Side-chain swaps in a nanobody directed at an Xre family regulator

The target was a DNA-binding Xre family transcriptional regulator from Actinomycetes.

Target sequence: MVELDYVWHLREIMAERGMFSTAELRPLLAARGVDLSPSQVYRLVVDKPERLSLRTLMALLDILGCAMHDLIEPLPARTVGE

Starting nanobody binder, numbered sequentially along the chain: QVQLQESGGGLVQAGGSLRLSCAASGRTDSIYIVGWFRQAPGTEREFVAAIEWSDGHTYYADSVKGRFTISIDKAKNTVYLQMNSLKPEDTAVYYCAAILEPWTDIGWTYWGQGTQVTVSS

Predicted starting complex, target first:
Amino acid sequence: MVELDYVWHLREIMAERGMFSTAELRPLLAARGVDLSPSQVYRLVVDKPERLSLRTLMALLDILGCAMHDLIEPLPARTVGE
Amino acid sequence: QVQLQESGGGLVQAGGSLRLSCAASGRTDSIYIVGWFRQAPGTEREFVAAIEWSDGHTYYADSVKGRFTISIDKAKNTVYLQMNSLKPEDTAVYYCAAILEPWTDIGWTYWGQGTQVTVSS
């Protein structure tokens, strides 16, 4: 069991910059040498990635002008508390 | 299918205030979010503020936080941008825009024609 989980803030950070579509992100990634398909970009935005290359991570930080902890926030893993 | 009409632009002195309006018509029940962008000559278009149509959640660019307020009057299908403490660097053409479906391959699809805001020192 992983003792830390994480929150993926990509959509929130994109929204703060007026970005509400994957079409706005994909060409910016491509400009930095990160060539993802439209469906890969979609999953990056709407899902919480379990694997992420450091190259893609650095591109996102550069595009968004944010720190790594703004994008990925560690928090204690928890079981569903019922 | 959605039409947007901006109004309220003009000339204002630094430190002054101005309220822009964005009237939406057509299939306004389909709008997810309305936003304001601005573009000064020789620069790229810049995000200013946005408001979600249904719940009124707002977003602001850092350059305008605390000075600009976006709001919505659903009964009039109109979004307002209240601009206070205006600076010469706020001078631009302001555009209203809308998204119907977020997080797809389609971005800001519907745009108004723009309204000029000029802030004199």

All structures were modelled, and every effect on binding was predicted from those models rather than measured.

1. The first mutant, Ile106→Val/Gly107→Ile, altered two binder CDR3 residues that only grazed target Ser21. It was predicted to impair binding severely, and the starting design remained the running best. No reliable bound arrangement emerged. A branched side chain in place of glycine may have restricted the loop, but the swaps were not separated here.

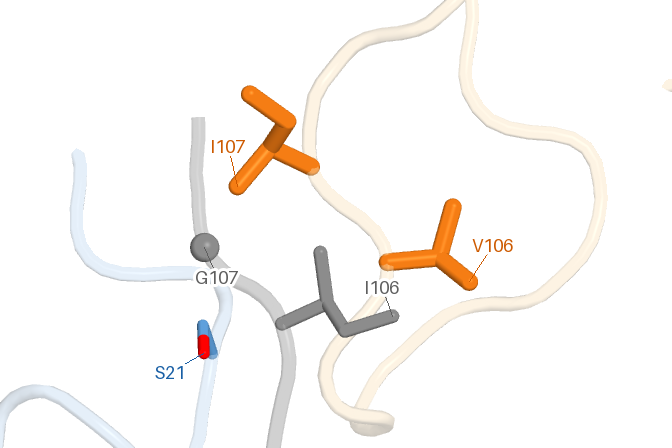
The Ile106→Val/Gly107→Ile swaps near target Ser21, with old side chains in gray, new ones in orange and target residues in blue. The close-ups each come from a single predicted structure, whose polar contacts are dashed; the text follows the consensus of the predictions, so the two can differ.

2. Trp103→Leu replaced a CDR3 residue that lay against target Arg11, Met14, Met19, Phe20, Val45 and Val46. The calculation disfavored it. Leucine kept the backbone hydrogen bond to Phe20 and reached target Tyr42, but lost packing against both methionines and Phe20. Although binder Ala50 gained contact with Phe20, leucine was probably too small for this largely hydrophobic surface.

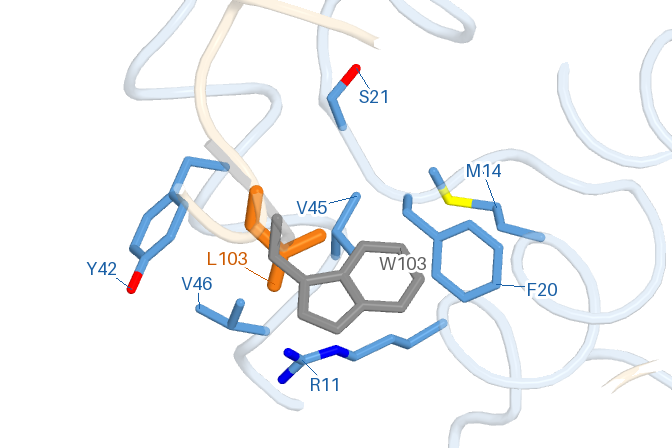
Trp103→Leu with target Arg11, Met14, Phe20, Ser21, Tyr42, Val45 and Val46.

3. In Ile33→Arg/Asp105→Gly, the original CDR1 isoleucine rested on target Phe20, while the CDR3 aspartate brushed target Thr22 and Ala23. The mutant was expected to reduce affinity sharply and was dropped. It could not be placed on the target with confidence. A long, charged side chain at a nonpolar contact could be responsible, as could a loop loosened by glycine.

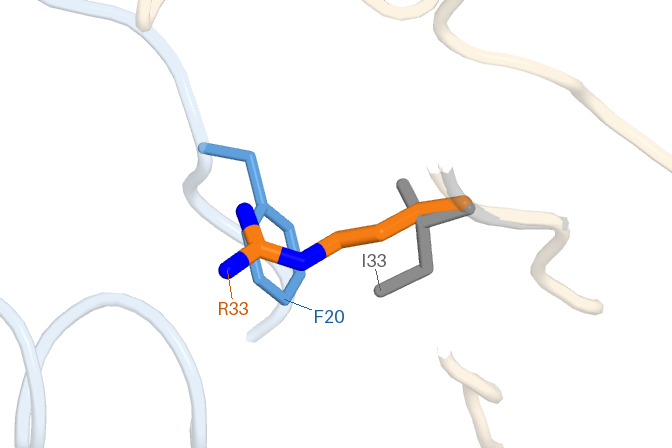
Ile33→Arg beside target Phe20, with the mutant overlaid on the earlier design's pose.

4. His57→Lys/Ile99→Leu combined a CDR2 position lacking any steady target contact with a CDR3 position touching target Phe20. The pair was predicted to boost binding and became the running best. Lys57 also made no lasting contact and Leu99 stayed on Phe20, so the contacts neither explained the gain nor assigned it to one swap.

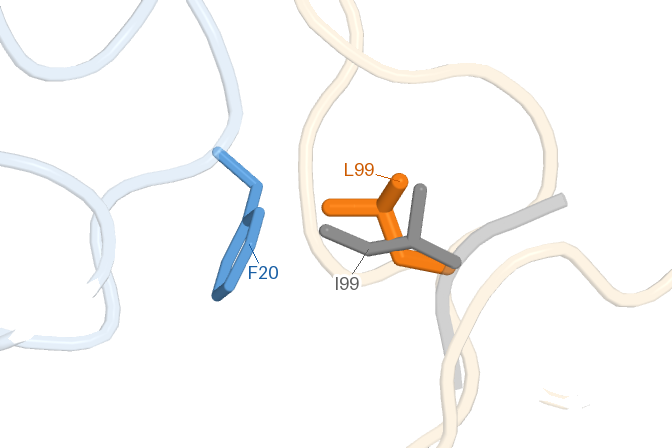
Ile99→Leu beside target Phe20.

5. Pro102→Ile changed a CDR3 residue at the fringe of target Phe20. Predicted binding stayed about the same, and proline was retained. Both the isoleucine and binder Ala50 settled against Phe20, a gain perhaps offset by the loss of proline's rigidity.

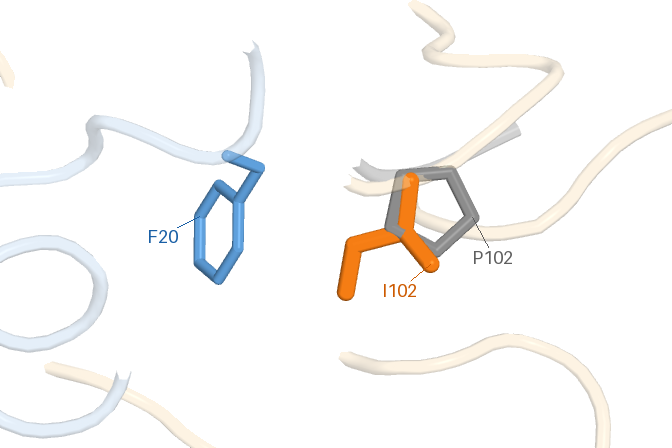
Pro102→Ile beside target Phe20.

6. Ile33→Val removed a methyl group from a CDR1 side chain in contact with target Phe20. The calculation favored this mutant, making it the running best. Valine preserved the contact, while binder Tyr32 now reached Phe20 and binder Tyr59 met target Glu16. The shorter side chain may have let its neighbors approach more closely.

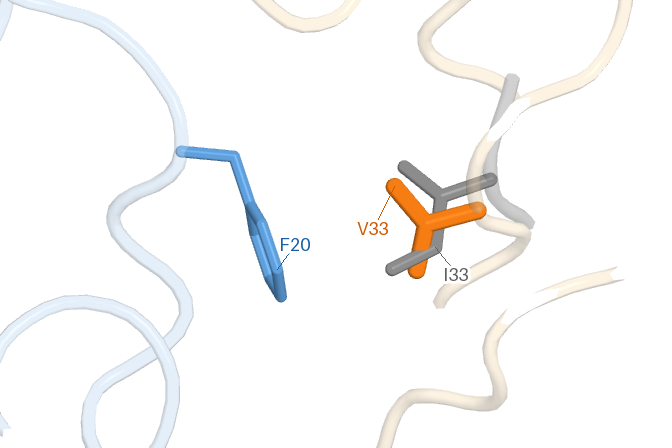
Ile33→Val beside target Phe20.

7. Gly107→His added a side chain where CDR3 had only skimmed target Ser21. It was predicted to destabilize the complex and was not kept. Yet histidine lay against target Ala23 and Glu24, and binder Thr104 and Ile106 gained backbone hydrogen bonds to Ser21. These contacts did not explain the loss. Together with the first mutant, it suggested that the loop needed glycine's conformational freedom.

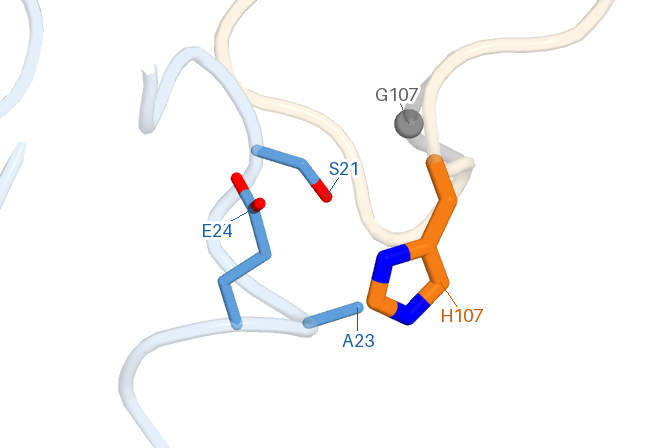
Gly107→His with target Ser21, Ala23 and Glu24.

8. Ile106→Val, now made alone, shortened a residue in marginal contact with target Ser21. Affinity was expected to change little, so isoleucine stayed. Valine touched Ser21 just as lightly. This pointed to Gly107→Ile as the likelier source of the first mutant's loss, although the background had since changed.

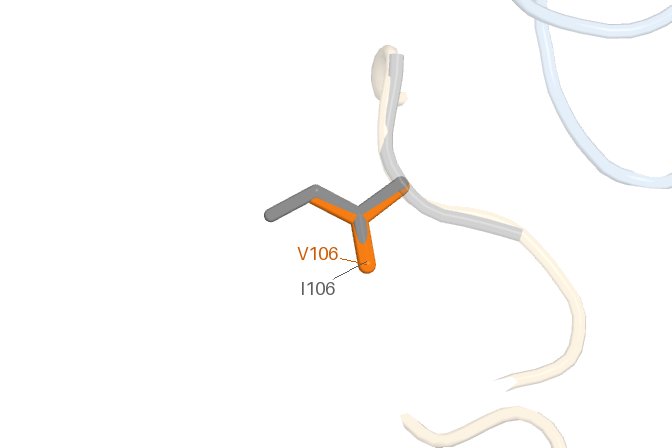
Ile106→Val, with no target residue close enough to be drawn.

9. Val33→Thr/Leu99→Ser introduced hydroxyl groups at two binder positions bordering target Phe20. The calculation strongly disfavored the pair, and it was discarded. The modelling yielded no dependable binding mode. Polar groups probably made a poor lining for the phenyl ring, though the share of each swap was unknown.

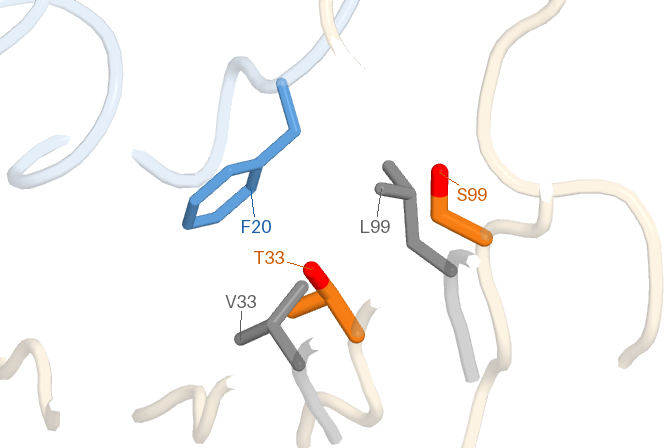
Val33→Thr/Leu99→Ser around target Phe20.

10. Tyr32→Val exchanged a CDR1 ring that leaned on target Phe20 for a small branched side chain. This was predicted to diminish binding, so tyrosine stayed. Valine held no steady target contact, presumably for lack of reach, and a new contact between binder Trp103 and target Ala15 did not compensate.

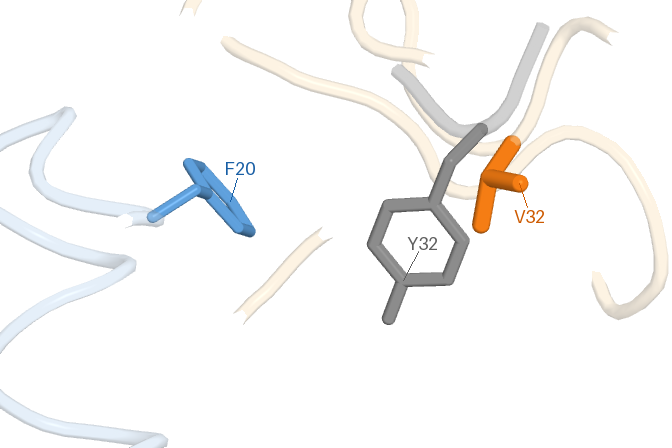
Tyr32→Val near target Phe20.

11. Val33→Leu/Ile106→Gln altered one residue lying against target Phe20 and another just within reach of target Ser21. The mutant was expected to reduce affinity and was set aside. Leu33 still met Phe20, but Gln106 had no stable partner. The Tyr32 and Tyr59 contacts that had arrived with Val33 disappeared, suggesting crowding by leucine, although glutamine may also have contributed.

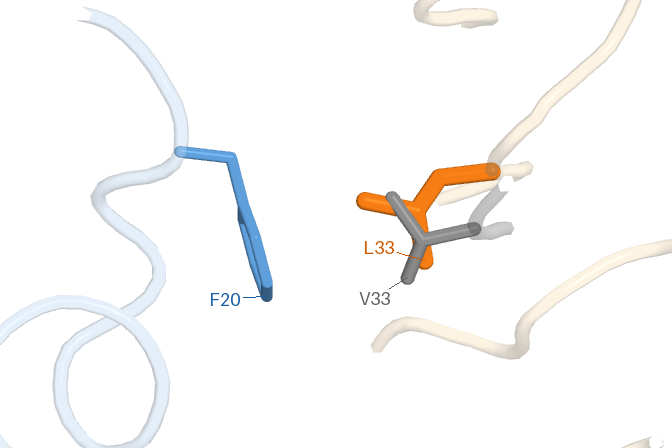
Val33→Leu beside target Phe20.

12. Thr109→Gln concerned a CDR3 residue without a persistent target contact. The calculation was essentially indifferent, and the running best stood. Glutamine likewise found no partner, as would suit a position outside the interface.

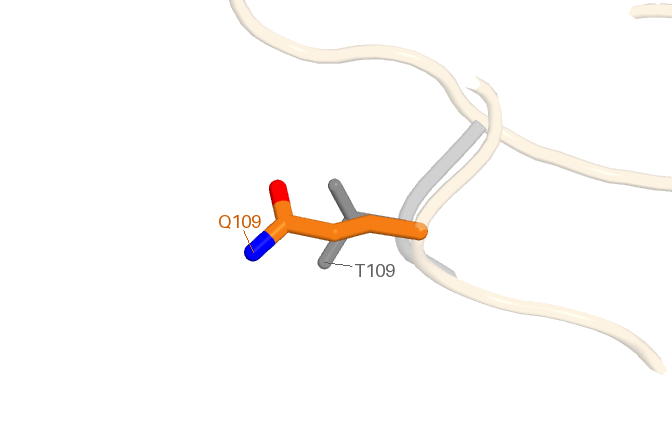
Thr109→Gln, with no target residue near enough to be shown.

13. Thr104→Ser trimmed a CDR3 residue whose backbone hydrogen-bonded to target Thr22. Predicted stability of the complex hardly changed, and threonine was kept. Serine preserved the same bonding, which suggested that the main chain mattered more than the methyl group.

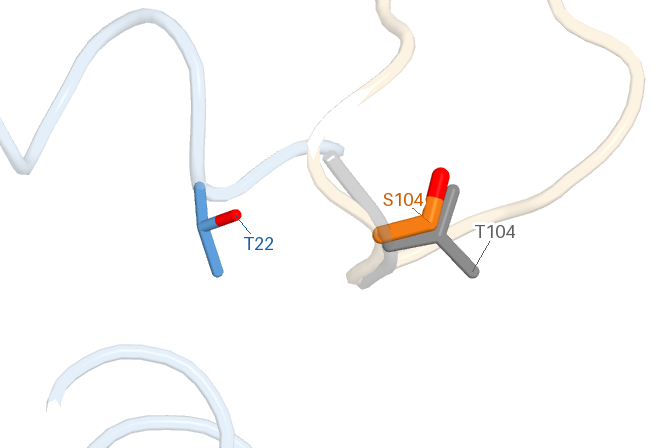
Thr104→Ser beside target Thr22.

14. Glu52→Ile replaced an acidic CDR2 residue that had no steady hold on the target. The swap was expected to enhance affinity, and the mutant became the running best. Isoleucine joined the side chains around target Phe20, while binder Lys57 formed a salt bridge and Tyr59 a hydrogen bond with target Glu12. The gain plausibly combined better nonpolar packing with the removal of a negative charge that had opposed Glu12.

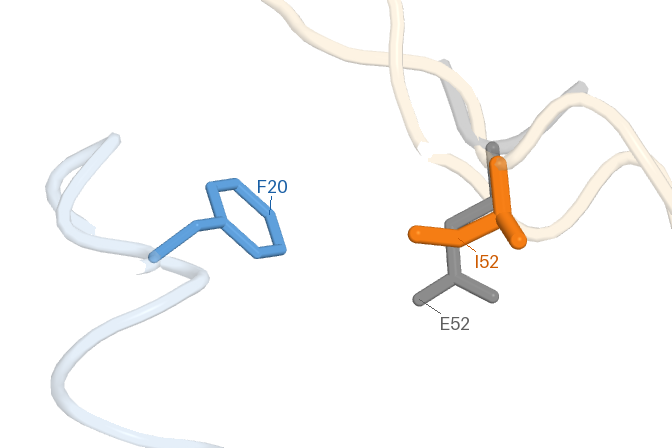
Glu52→Ile beside target Phe20.

15. Val33→Leu/Lys57→Arg changed both a contact with target Phe20 and the salt bridge to target Glu12. A large loss of binding was predicted, and neither swap was kept. Leu33 remained on Phe20, but Arg57, despite its positive charge, made no steady contact. Binder Tyr32 and Ile52 left Phe20, and Tyr59 lost its hydrogen bond to Glu12. Both leucine mutants thus displaced Tyr32, consistent with crowding, though neither isolated that swap.

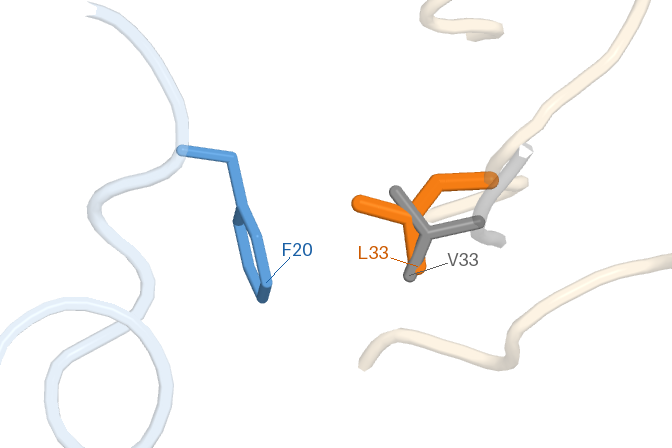
Val33→Leu next to target Phe20.

16. Tyr59→Trp enlarged a CDR2 residue that hydrogen-bonded to target Glu12 and lay across Glu12, Ala15, Glu16 and Phe20. It was predicted to impair binding, leaving the running best unchanged. Tryptophan reproduced all these contacts, but binder Tyr32 and Ile52 lost theirs with Phe20. The bulkier ring may have shifted the fit of the surrounding loops.

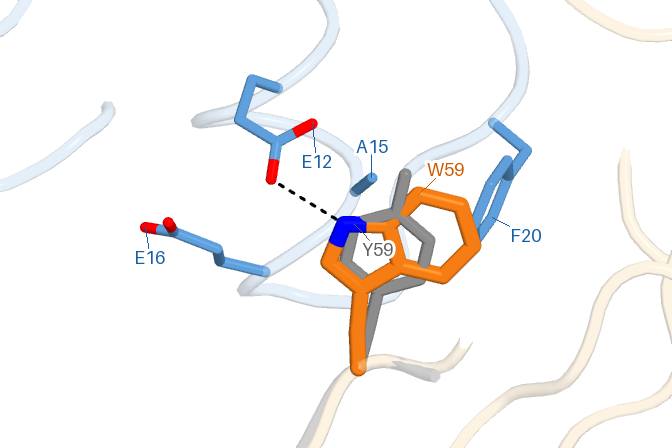
Tyr59→Trp with target Glu12, Ala15, Glu16 and Phe20.

17. Trp103→Phe placed a smaller ring at the CDR3 position spanning target Arg11, Met14, Met19, Phe20, Val45 and Val46. The mutant was predicted to destabilize the complex and was not adopted. Like leucine, phenylalanine reached target Tyr42 but lost both methionines. Binder Asp105 gained a salt bridge to target Arg26 and contact with target Pro38, whereas Tyr32 and Ile52 left Phe20 and Tyr59 lost its bond to Glu12. Aromaticity alone apparently could not replace the breadth of the indole.

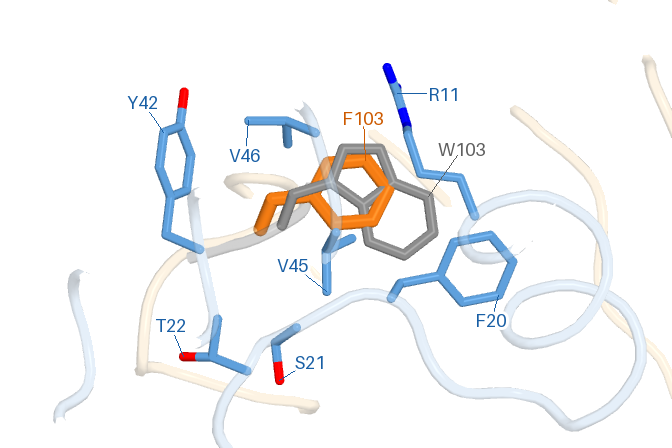
Trp103→Phe with target Arg11, Phe20, Ser21, Thr22, Tyr42, Val45 and Val46.

The best design overall carried Ile33→Val/Glu52→Ile/His57→Lys/Ile99→Leu. It was predicted to improve binding greatly over the start, and its interface was modelled with moderate confidence.

Final nanobody sequence: QVQLQESGGGLVQAGGSLRLSCAASGRTDSIYVVGWFRQAPGTEREFVAAIIWSDGKTYYADSVKGRFTISIDKAKNTVYLQMNSLKPEDTAVYYCAALLEPWTDIGWTYWGQGTQVTVSS

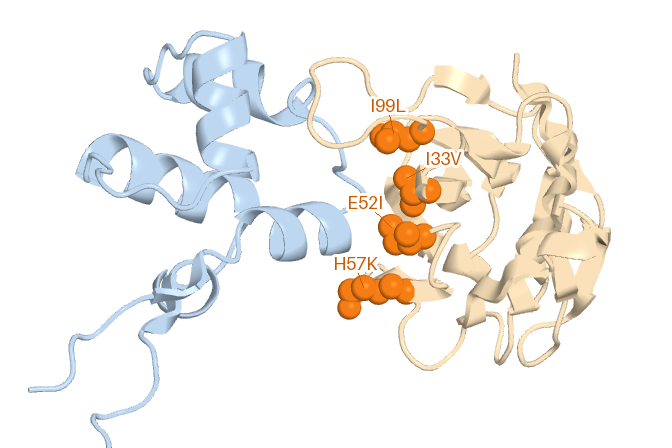
The whole final complex, with the target in pale blue, the binder in pale orange and side chains that differ from the start as orange spheres.

The predictions favored a binder that enclosed the target's loop residue Phe20 in well-fitted nonpolar and aromatic side chains, supplied here by Tyr32, Val33, Ala50, Ile52, Tyr59, Leu99, Trp103 and Trp108. Size mattered: valine was preferred to isoleucine at binder position 33, tyrosine to valine at 32 and to tryptophan at 59, and tryptophan to both smaller replacements at 103, where it also covered target Met14 and Met19.

Polar contacts flanked this core. Binder Lys57 and Tyr59 engaged target Glu12, the backbones of Trp103 and Thr104 bonded to target Phe20 and Thr22, and Trp108 bonded to the backbone of target Gly18. Framework Phe47, never varied, rested on target Arg17 and Gly18. The conservative swaps at binder positions 104, 106 and 109 made little predicted difference, as did isoleucine at 102.

The calculations argued against replacing binder Gly107 or leaving glutamate at 52. Less certainly, because these swaps came only in pairs, they argued against leucine at 33, arginine at 57, and polar or charged residues at 33 and 99. Added contacts did not suffice in themselves: the favored design kept a close fit around target Phe20 while also engaging Glu12.